# Mutating a nanobody against a rhodanese-related sulfurtransferase

The target is a rhodanese-related sulfurtransferase from Anaerosporobacter, or possibly one domain of it.

Target sequence: MTFYGIKYNRMVGDIMCFETISAKALNTYMQSSSYILIDLRDYADYRRGHIPTARSIPYDDLMNNINQLDKGKKYILYCDRGSMSMLMSKELCTLGYSVINIYGGIHAYRGVLER

Starting nanobody: QVQLQESGGGLVQAGGSLRLSCAVSGSNFRTYNMGWYRQAPGKQREFVASISSSGSTNYRDSVKGRFTISRDNAKNTVYLQMNSLKPEDTAVYYCNALITEVSEDGVYRFYWGQGTQVTVSS

Structure prediction before any mutation:
Amino acid sequence: MTFYGIKYNRMVGDIMCFETISAKALNTYMQSSSYILIDLRDYADYRRGHIPTARSIPYDDLMNNINQLDKGKKYILYCDRGSMSMLMSKELCTLGYSVINIYGGIHAYRGVLER
Amino acid sequence: QVQLQESGGGLVQAGGSLRLSCAVSGSNFRTYNMGWYRQAPGKQREFVASISSSGSTNYRDSVKGRFTISRDNAKNTVYLQMNSLKPEDTAVYYCNALITEVSEDGVYRFYWGQGTQVTVSS
Repeated sequence: MTFYGIKYNRMVGDIMCFETISAKALNTYMQSSSYILIDLRDYADYRRGHIPTARSIPYDDLMNNINQLDKGKKYILYCDRGSMSMLMSKELCTLGYSVINIYGGIHAYRGVLER
Repeated sequence: QVQLQESGGGLVQAGGSLRLSCAVSGSNFRTYNMGWYRQAPGKQREFVASISSSGSTNYRDSVKGRFTISRDNAKNTVYLQMNSLKPEDTAVYYCNALITEVSEDGVYRFYWGQGTQVTVSS
């Protein structure tokens, strides 16, 4: 397939640039390295309950300031169900950030939440 | 409250240089990630340069080699040295801070300065 290599390289590049993990794997990743956990939901949702250690940066605020995160740090992102955090992970990873997305967002998380 | 105050803008001939300063009124400036953005009339605001608390820098491709971002943590100030200025560099330049220090609400916050005008004449 003559064009398949070109399309495949673009898709492989996108896949290679960030990882998606299950909510069950989160604690293992947080223990294995110094990750910063980011909650992309609105602040009101964050205050009602968030994954322990998460910092609040709503999606639109981060998108409008996307270059302000430290590229020397590693990030794990989540939202409600994983779709917006997947989109943000793609944007950040294209800019050279080390990022991980949580599949299924906070709705897939089974641990105790912080307030 | 953190306040950012830009200075050093002005009118300059193409090929000239300017140095922008951003004074920051925060007690933990050394932990802030700082950036410069710009906005020309009728256009979207765009990233110019950033410098993290660890000193890591990043630049918009069109300014690499011409602009240098730096910081002085003793003076709570970030700088943008702009050399070889072109008319397309004409814009209002804004300083931005990301503040990651833990607050009671766990929120990372972005603060913007009021901007300084840079005009490059041909």

The target's site consists mostly of loops, including R55 to I57 and N67 to K71, with helical residues such as Y43, D61, L62 and N65, and I36 from a strand. The binder meets it with its three binding loops (CDR1 to CDR3) and its framework. Numbering is sequential along each chain. All structures and binding effects here are computed, and none is measured in a laboratory.

## Trial 1: S to H at position 50, G to L at position 106

Binder S50 in CDR2 grazes target N67 and Q68, while G106 in CDR3 pairs backbones with target S56. What do larger side chains do?

They underperform badly in silico. Binder H50 hydrogen-bonds to target N67 and Q68, and L106 rests on target T53 and R55, but framework Y37 loses its bond to Q68. Histidine may disturb that neighborhood, though its effect is not isolated.

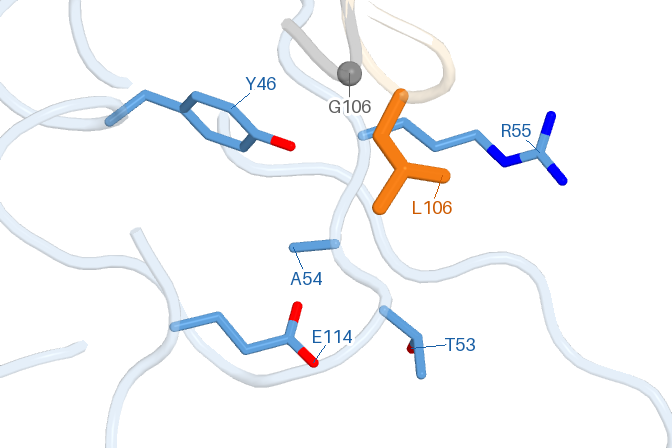
G to L at position 106, old side chain gray and new orange, with target Y46, T53, A54, R55 and E114 in blue. The close-ups each come from a single predicted structure, whose polar contacts are dashed; only those that persist from model to model count as bonds in the text.

## Trial 2: M to Q at position 34, S to N at position 56

Binder M34 in CDR1 brushes target Q68, and binder S56 in CDR2 has no lasting contact. How do two amides fare?

They are predicted to strengthen binding, and both are kept. Binder N56 now hydrogen-bonds to target D70, while Q34 stays marginal. Asparagine's longer reach toward the carboxylate is a plausible reason, although bonds around target N67 and Q68 also rearrange.

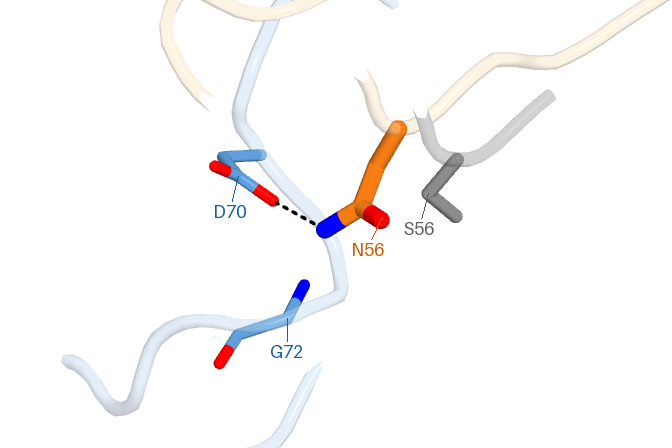
S to N at position 56, with target D70 and G72.

## Trial 3: S to K at position 52, R to L at position 109

Binder S52 in CDR2 hydrogen-bonds to target D70, and R109 in CDR3 lies against target Y43, near the like-charged R47. What follows from moving a positive charge between loops?

The variant is far inferior by the score to the best design so far, and cannot be placed reliably. Lysine may be too long to replace serine beside target D70, despite its complementary charge.

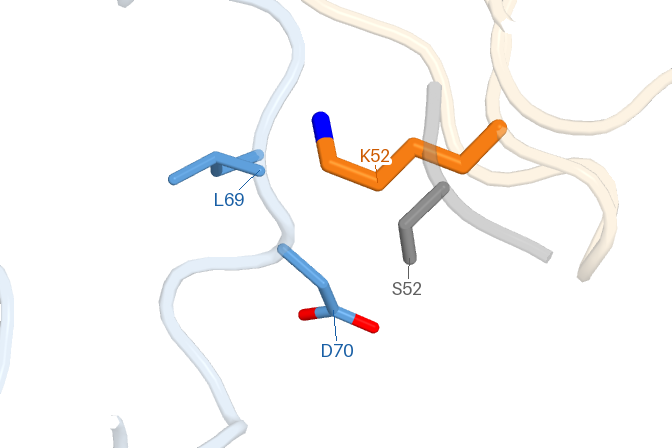
S to K at position 52, with target L69 and D70.

## Trial 4: N to D at position 33, S to G at position 50, N to Y at position 56, Y to L at position 108

Binder N33, S50 and N56 hydrogen-bond to target Q68, N67 and D70 respectively, and Y108 bonds to target R55 and covers I57. What if all three loops change together?

Predicted binding weakens greatly. The pose shifts, binder G50 and Y56 lose their hydrogen bonds, and L108 keeps its packing without the bond to target R55. These losses probably add up.

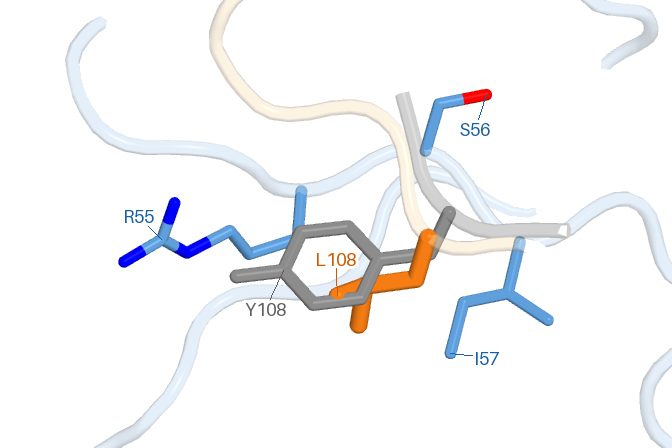
Y to L at position 108, with target R55, S56 and I57.

## Trial 5: E to L at position 101, Y to W at position 108

In CDR3, E101 has no stable contact, while Y108 lies across target R55 and I57, hydrogen-bonding to the former. How does a more hydrophobic pair compare?

It outperforms the best design so far in silico and is carried forward. Binder W108 gives up the bond to target R55 but reaches target I36, suggesting that the broader ring suits this nonpolar patch. Binder L101 makes no steady contact, though it could contribute indirectly.

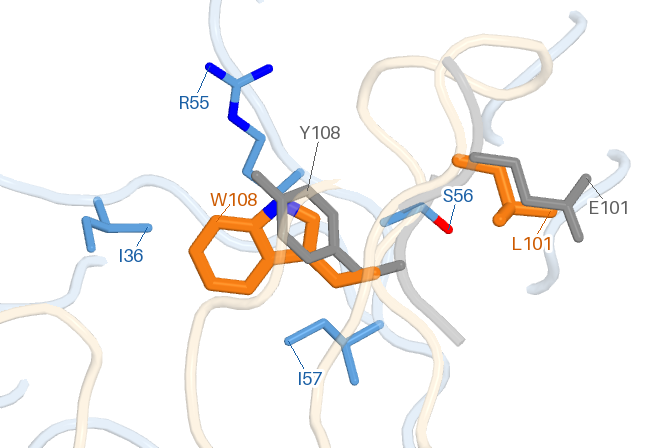
Y to W at position 108 and E to L at position 101, with target I36, R55, S56 and I57.

## Trial 6: S to K at position 52, N to Q at position 58, W to Q at position 108, F to Q at position 110

Binder S52 and N58 bond to target D70 and K71. Binder W108 covers target I36, R55 and I57, and F110 spans target I57, D61, L62, N65 and Q68. Can long polar side chains substitute?

They are far inferior by the score. The binder adopts another pose, with K52 salt-bridged to target D42, Q108 against target Y43 and Q110 detached. Losing both rings probably removes the original anchors.

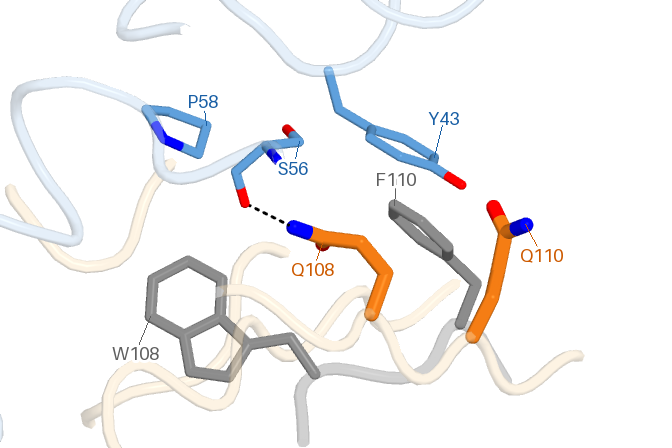
W to Q at position 108 and F to Q at position 110, the old binder overlaid on the new pose, with target Y43, S56 and P58.

## Trial 7: T to I at position 31, Q to M at position 34, T to S at position 100, V to L at position 102

Of these CDR1 and CDR3 residues, only Q34 brushes the target, at Q68. What do such peripheral mutations do?

They are predicted to weaken binding sharply. None gains a contact. Binder N33 trades its side-chain hold on target Q68 for a backbone bond, and binder Y37 gains a bond there, but these changes hardly explain the size of the drop.

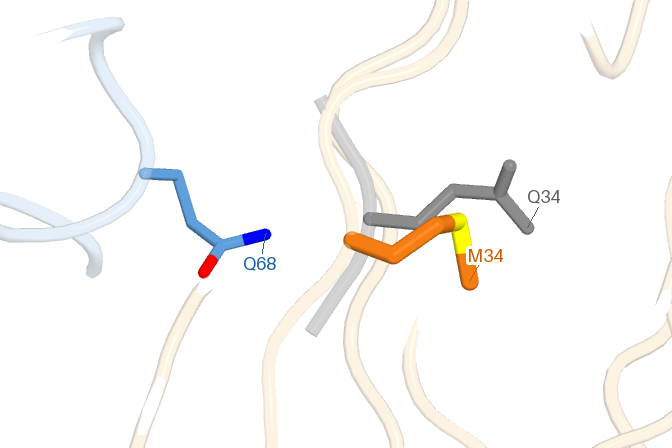
Q to M at position 34, with target Q68.

## Trial 8: I to V at position 99, G to L at position 106

In CDR3, I99 has no lasting contact, and the G106 backbone bonds to target Y46 and S56. What comes of trimming one and enlarging the other?

The pair underperforms in silico. Binder L106 again meets target T53 and R55, but positions 106 and 107 lose touch with target Y46. The contacts leave unclear which mutation is responsible.

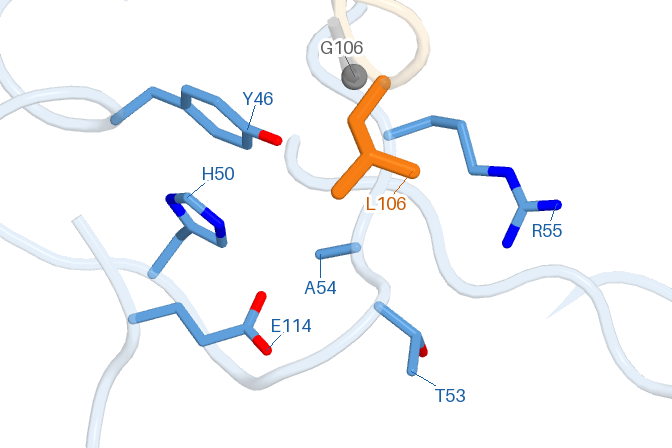
G to L at position 106, with target Y46, H50, T53, A54, R55 and E114.

## Trial 9: G to D at position 35, S to N at position 54

Binder G35 in CDR1 skims target Q68, and S54 in CDR2 hydrogen-bonds to target D70. How are larger polar residues received?

The result is far inferior by the score. Binder D35 presses on target Q68, N54 only grazes target K73, and positions 52 and 54 both lose their bonds to target D70. Burying an acid may add to that cost.

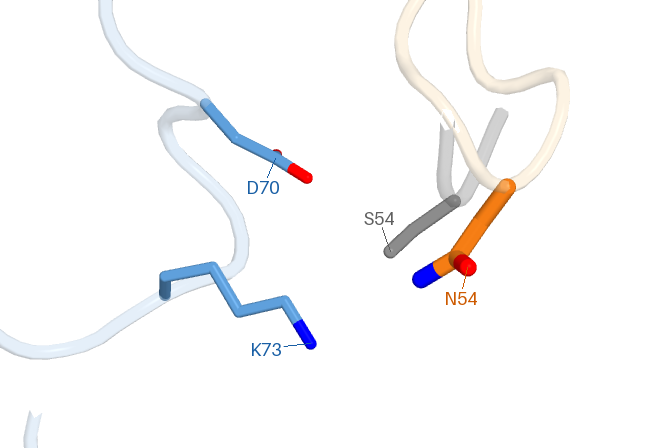
S to N at position 54, with target D70 and K73.

## Trial 10: S to G at position 54, N to T at position 96

Binder S54 bonds to target D70, and N96 in CDR3 to target N65 and Q68. What happens when both are shortened?

Predicted binding is about unchanged, and the mutations are not kept. Binder G54 loses contact, and T96 retains a bond to target Q68. New bonds from binder N33 to the backbone of target L69 and D70 may compensate.

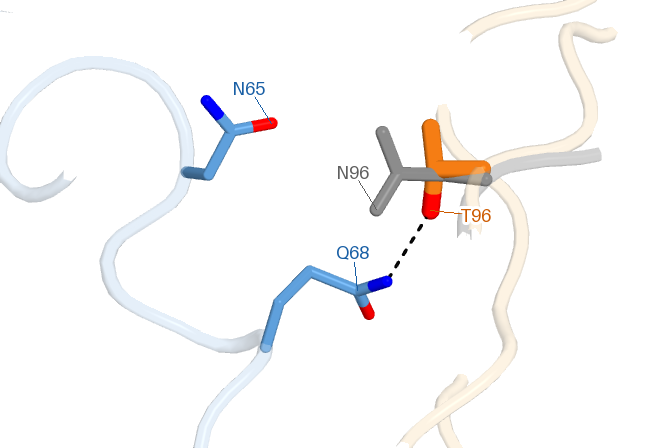
N to T at position 96, with target N65 and Q68.

## Trial 11: S to T at position 52, S to N at position 54, N to Y at position 58, F to I at position 110

The three CDR2 residues hydrogen-bond to target D70 or K71, while binder F110 sits among target I57, D61, L62, N65 and Q68. How does this combination compare?

It underperforms by a wide margin in silico. CDR2 still bonds to target D70 and K71, but binder I110 reaches only target N65. The missing ring is the likeliest cause.

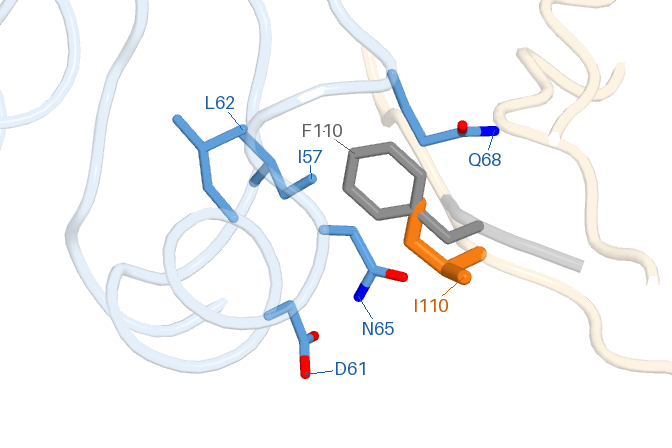
F to I at position 110, with target I57, D61, L62, N65 and Q68.

## Trial 12: G to P at position 106, W to F at position 108

Binder G106 bonds to target Y46 and S56, and W108 covers target I36, R55 and I57. What do a stiffer backbone and a smaller ring bring?

They are predicted to weaken binding greatly. Backbone pairing with target S56 survives, but F108 falls short of target I36, and proline, which lacks an amide hydrogen, makes no bond to target Y46. Either mutation could be responsible.

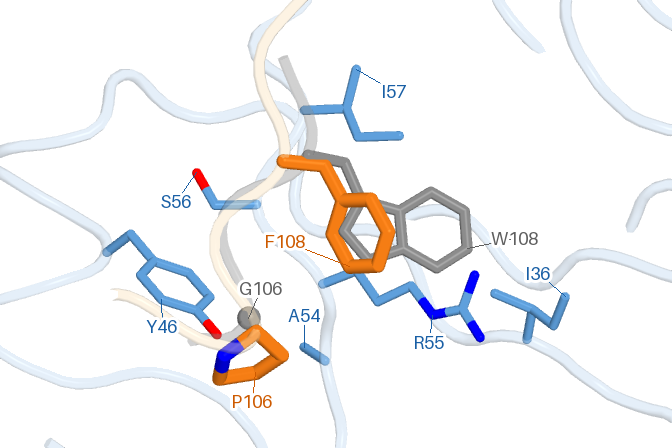
W to F at position 108 and G to P at position 106, with target I36, Y46, A54, R55, S56 and I57.

## Trial 13: S to T at position 54, L to I at position 98, R to Y at position 109, F to S at position 110

Binder S54 bonds to target D70. In CDR3, L98 grazes target Q68 and L69, R109 leans on target Y43, and F110 covers the patch around target L62. What if all four change?

The variant is far inferior by the score, with no dependable pose. Serine probably cannot fill the ring's space, though there are no reliable contacts to confirm this.

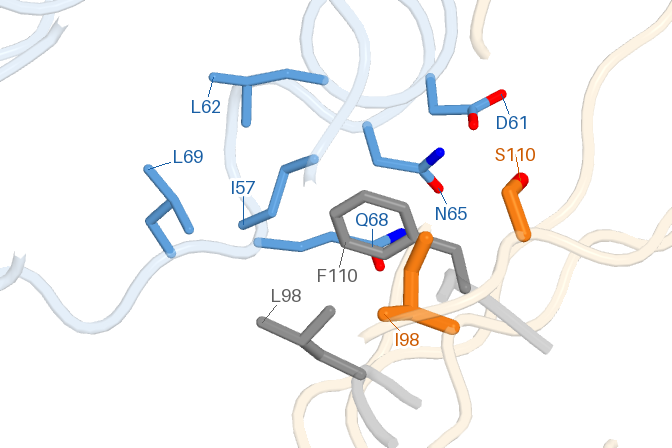
F to S at position 110 and L to I at position 98, with target I57, D61, L62, N65, Q68 and L69.

## Trial 14: T to V at position 31, T to S at position 100, G to L at position 106, F to Y at position 110

Neither binder threonine has a stable contact. Binder G106 bonds to target Y46 and S56, and F110 lies among target I57, D61, L62, N65 and Q68. How does this set fare?

It is superior by the score, and all four mutations are kept. Binder Y110 retains most of the ring's packing and adds a hydrogen bond to the target Q68 backbone, while L106 rests on target T53 and R55. Since L106 and S100 also occur in inferior variants, the new hydroxyl is an appealing but unproven explanation.

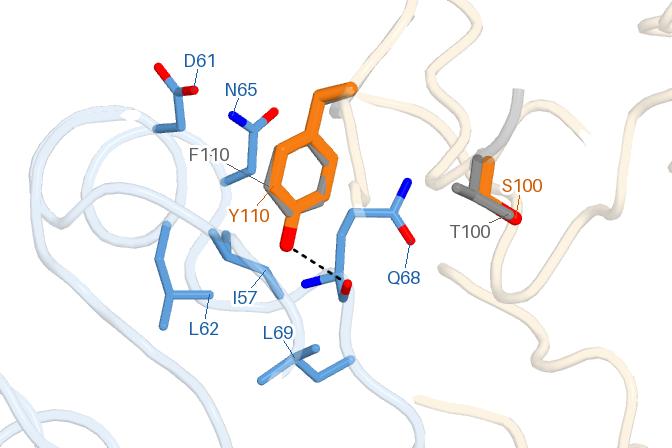
F to Y at position 110 and T to S at position 100, with target I57, D61, L62, N65, Q68 and L69.

## Trial 15: N to A at position 58, L to F at position 98

Binder N58 hydrogen-bonds to target K71, and L98 lightly meets target Q68 and L69. What follows from shrinking the first and enlarging the second?

Predicted binding falls steeply, and the binder's placement becomes uncertain. Alanine cannot make the side-chain bond, and phenylalanine may crowd the target loop.

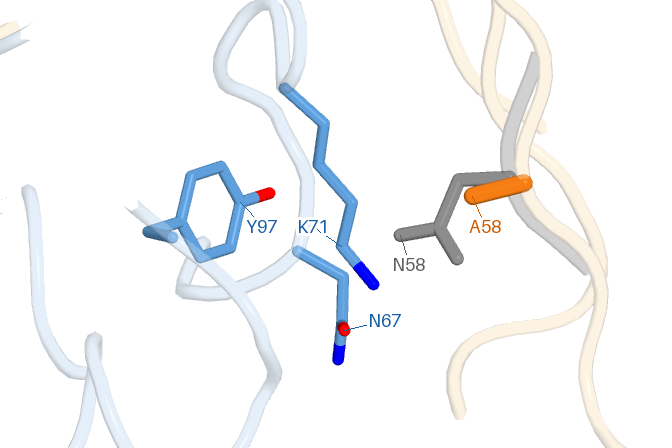
N to A at position 58, the variant overlaid on the earlier pose, with target N67, K71 and Y97.

## Trial 16: N to P at position 33, N to D at position 56, V to T at position 107, Y to F at position 110

Binder N33 and Y110 bond to target Q68, N56 bonds to target D70, and V107 touches target Y43. What do these similarly sized replacements do?

They underperform heavily in silico. Binder P33 and F110 touch target Q68 without bonding, and D56 puts a negative charge beside target D70. Repulsion may explain why binder S52 and S54 also lose their bonds there.

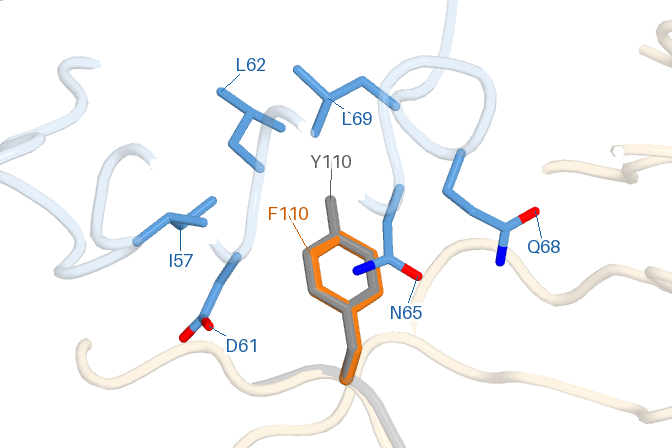
Y to F at position 110, with target I57, D61, L62, N65, Q68 and L69.

## Trial 17: N to G at position 56, Y to V at position 110

Binder N56 holds target D70, and Y110 contacts target D61, L62, N65 and Q68. How do smaller residues compare?

They are far inferior by the score. Binder G56 loses contact, and V110 reaches only target N65, as isoleucine does. Both seem too short for their sites.

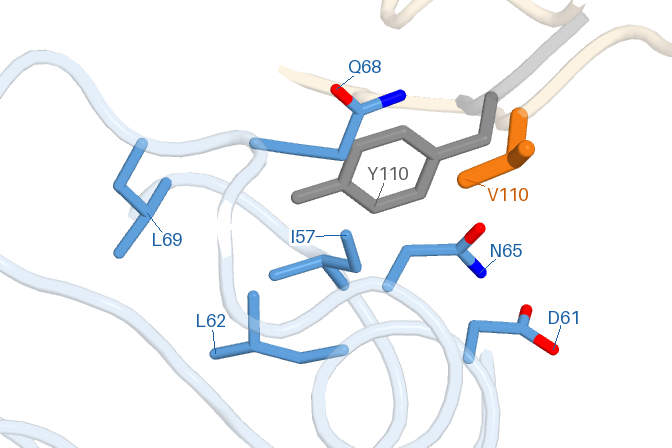
Y to V at position 110, with target I57, D61, L62, N65, Q68 and L69.

## Trial 18: N to Y at position 33, L to N at position 98

Binder N33 bonds to target Q68 and rests against L69, while binder L98 brushes both. What do a ring and an amide do here?

They are predicted to weaken binding severely, and no trustworthy pose emerges. Tyrosine may be too bulky beside target Q68, but the two mutations cannot be separated.

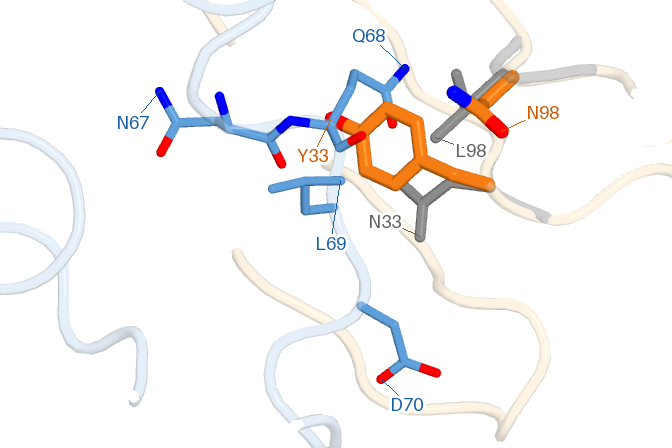
N to Y at position 33 and L to N at position 98, the variant overlaid on the earlier pose, with target N67 to D70.

## The resulting design

The best design overall comes from trial 14, retains the mutations of trials 2 and 5, and is far superior to the start by the score, with a confidently modelled interface.

Final sequence: QVQLQESGGGLVQAGGSLRLSCAVSGSNFRVYNQGWYRQAPGKQREFVASISSSGNTNYRDSVKGRFTISRDNAKNTVYLQMNSLKPEDTAVYYCNALISLVSEDLVWRYYWGQGTQVTVSS

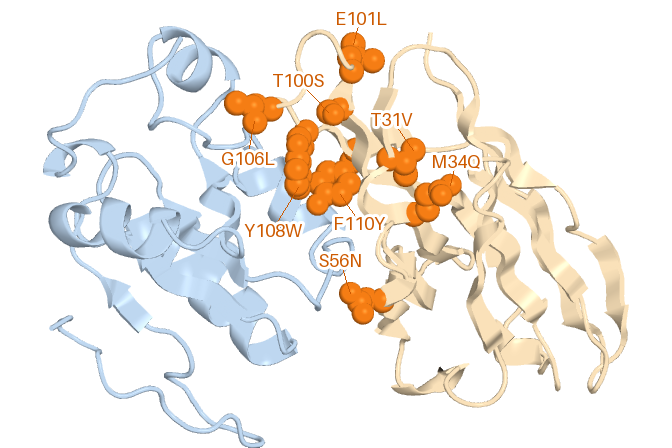
The final complex, target pale blue and binder pale orange, with side chains that differ from the start as orange spheres.

## What does this target want from a binder?

The predictions favor two large aromatics in CDR3: tryptophan at 108 over target I36, R55 and I57, and tyrosine at 110, against the helical patch and bonded to the target Q68 backbone. Binder positions 106 and 108 also pair backbones with target S56.

Along the target loop from N67 to K71, they favor compact, neutral hydrogen-bonding residues: binder N33 and N96 at target Q68, S50 at target N67, S52, S54 and N56 around target D70, and N58 at target K71. Positions 54 and 96 show some tolerance.

Although mutations are always tested in combination, the predictions argue against smaller or nonaromatic residues at binder positions 108 and 110, lysine at 52, an acid facing target D70, and added bulk at 33, 35, 50 or 98.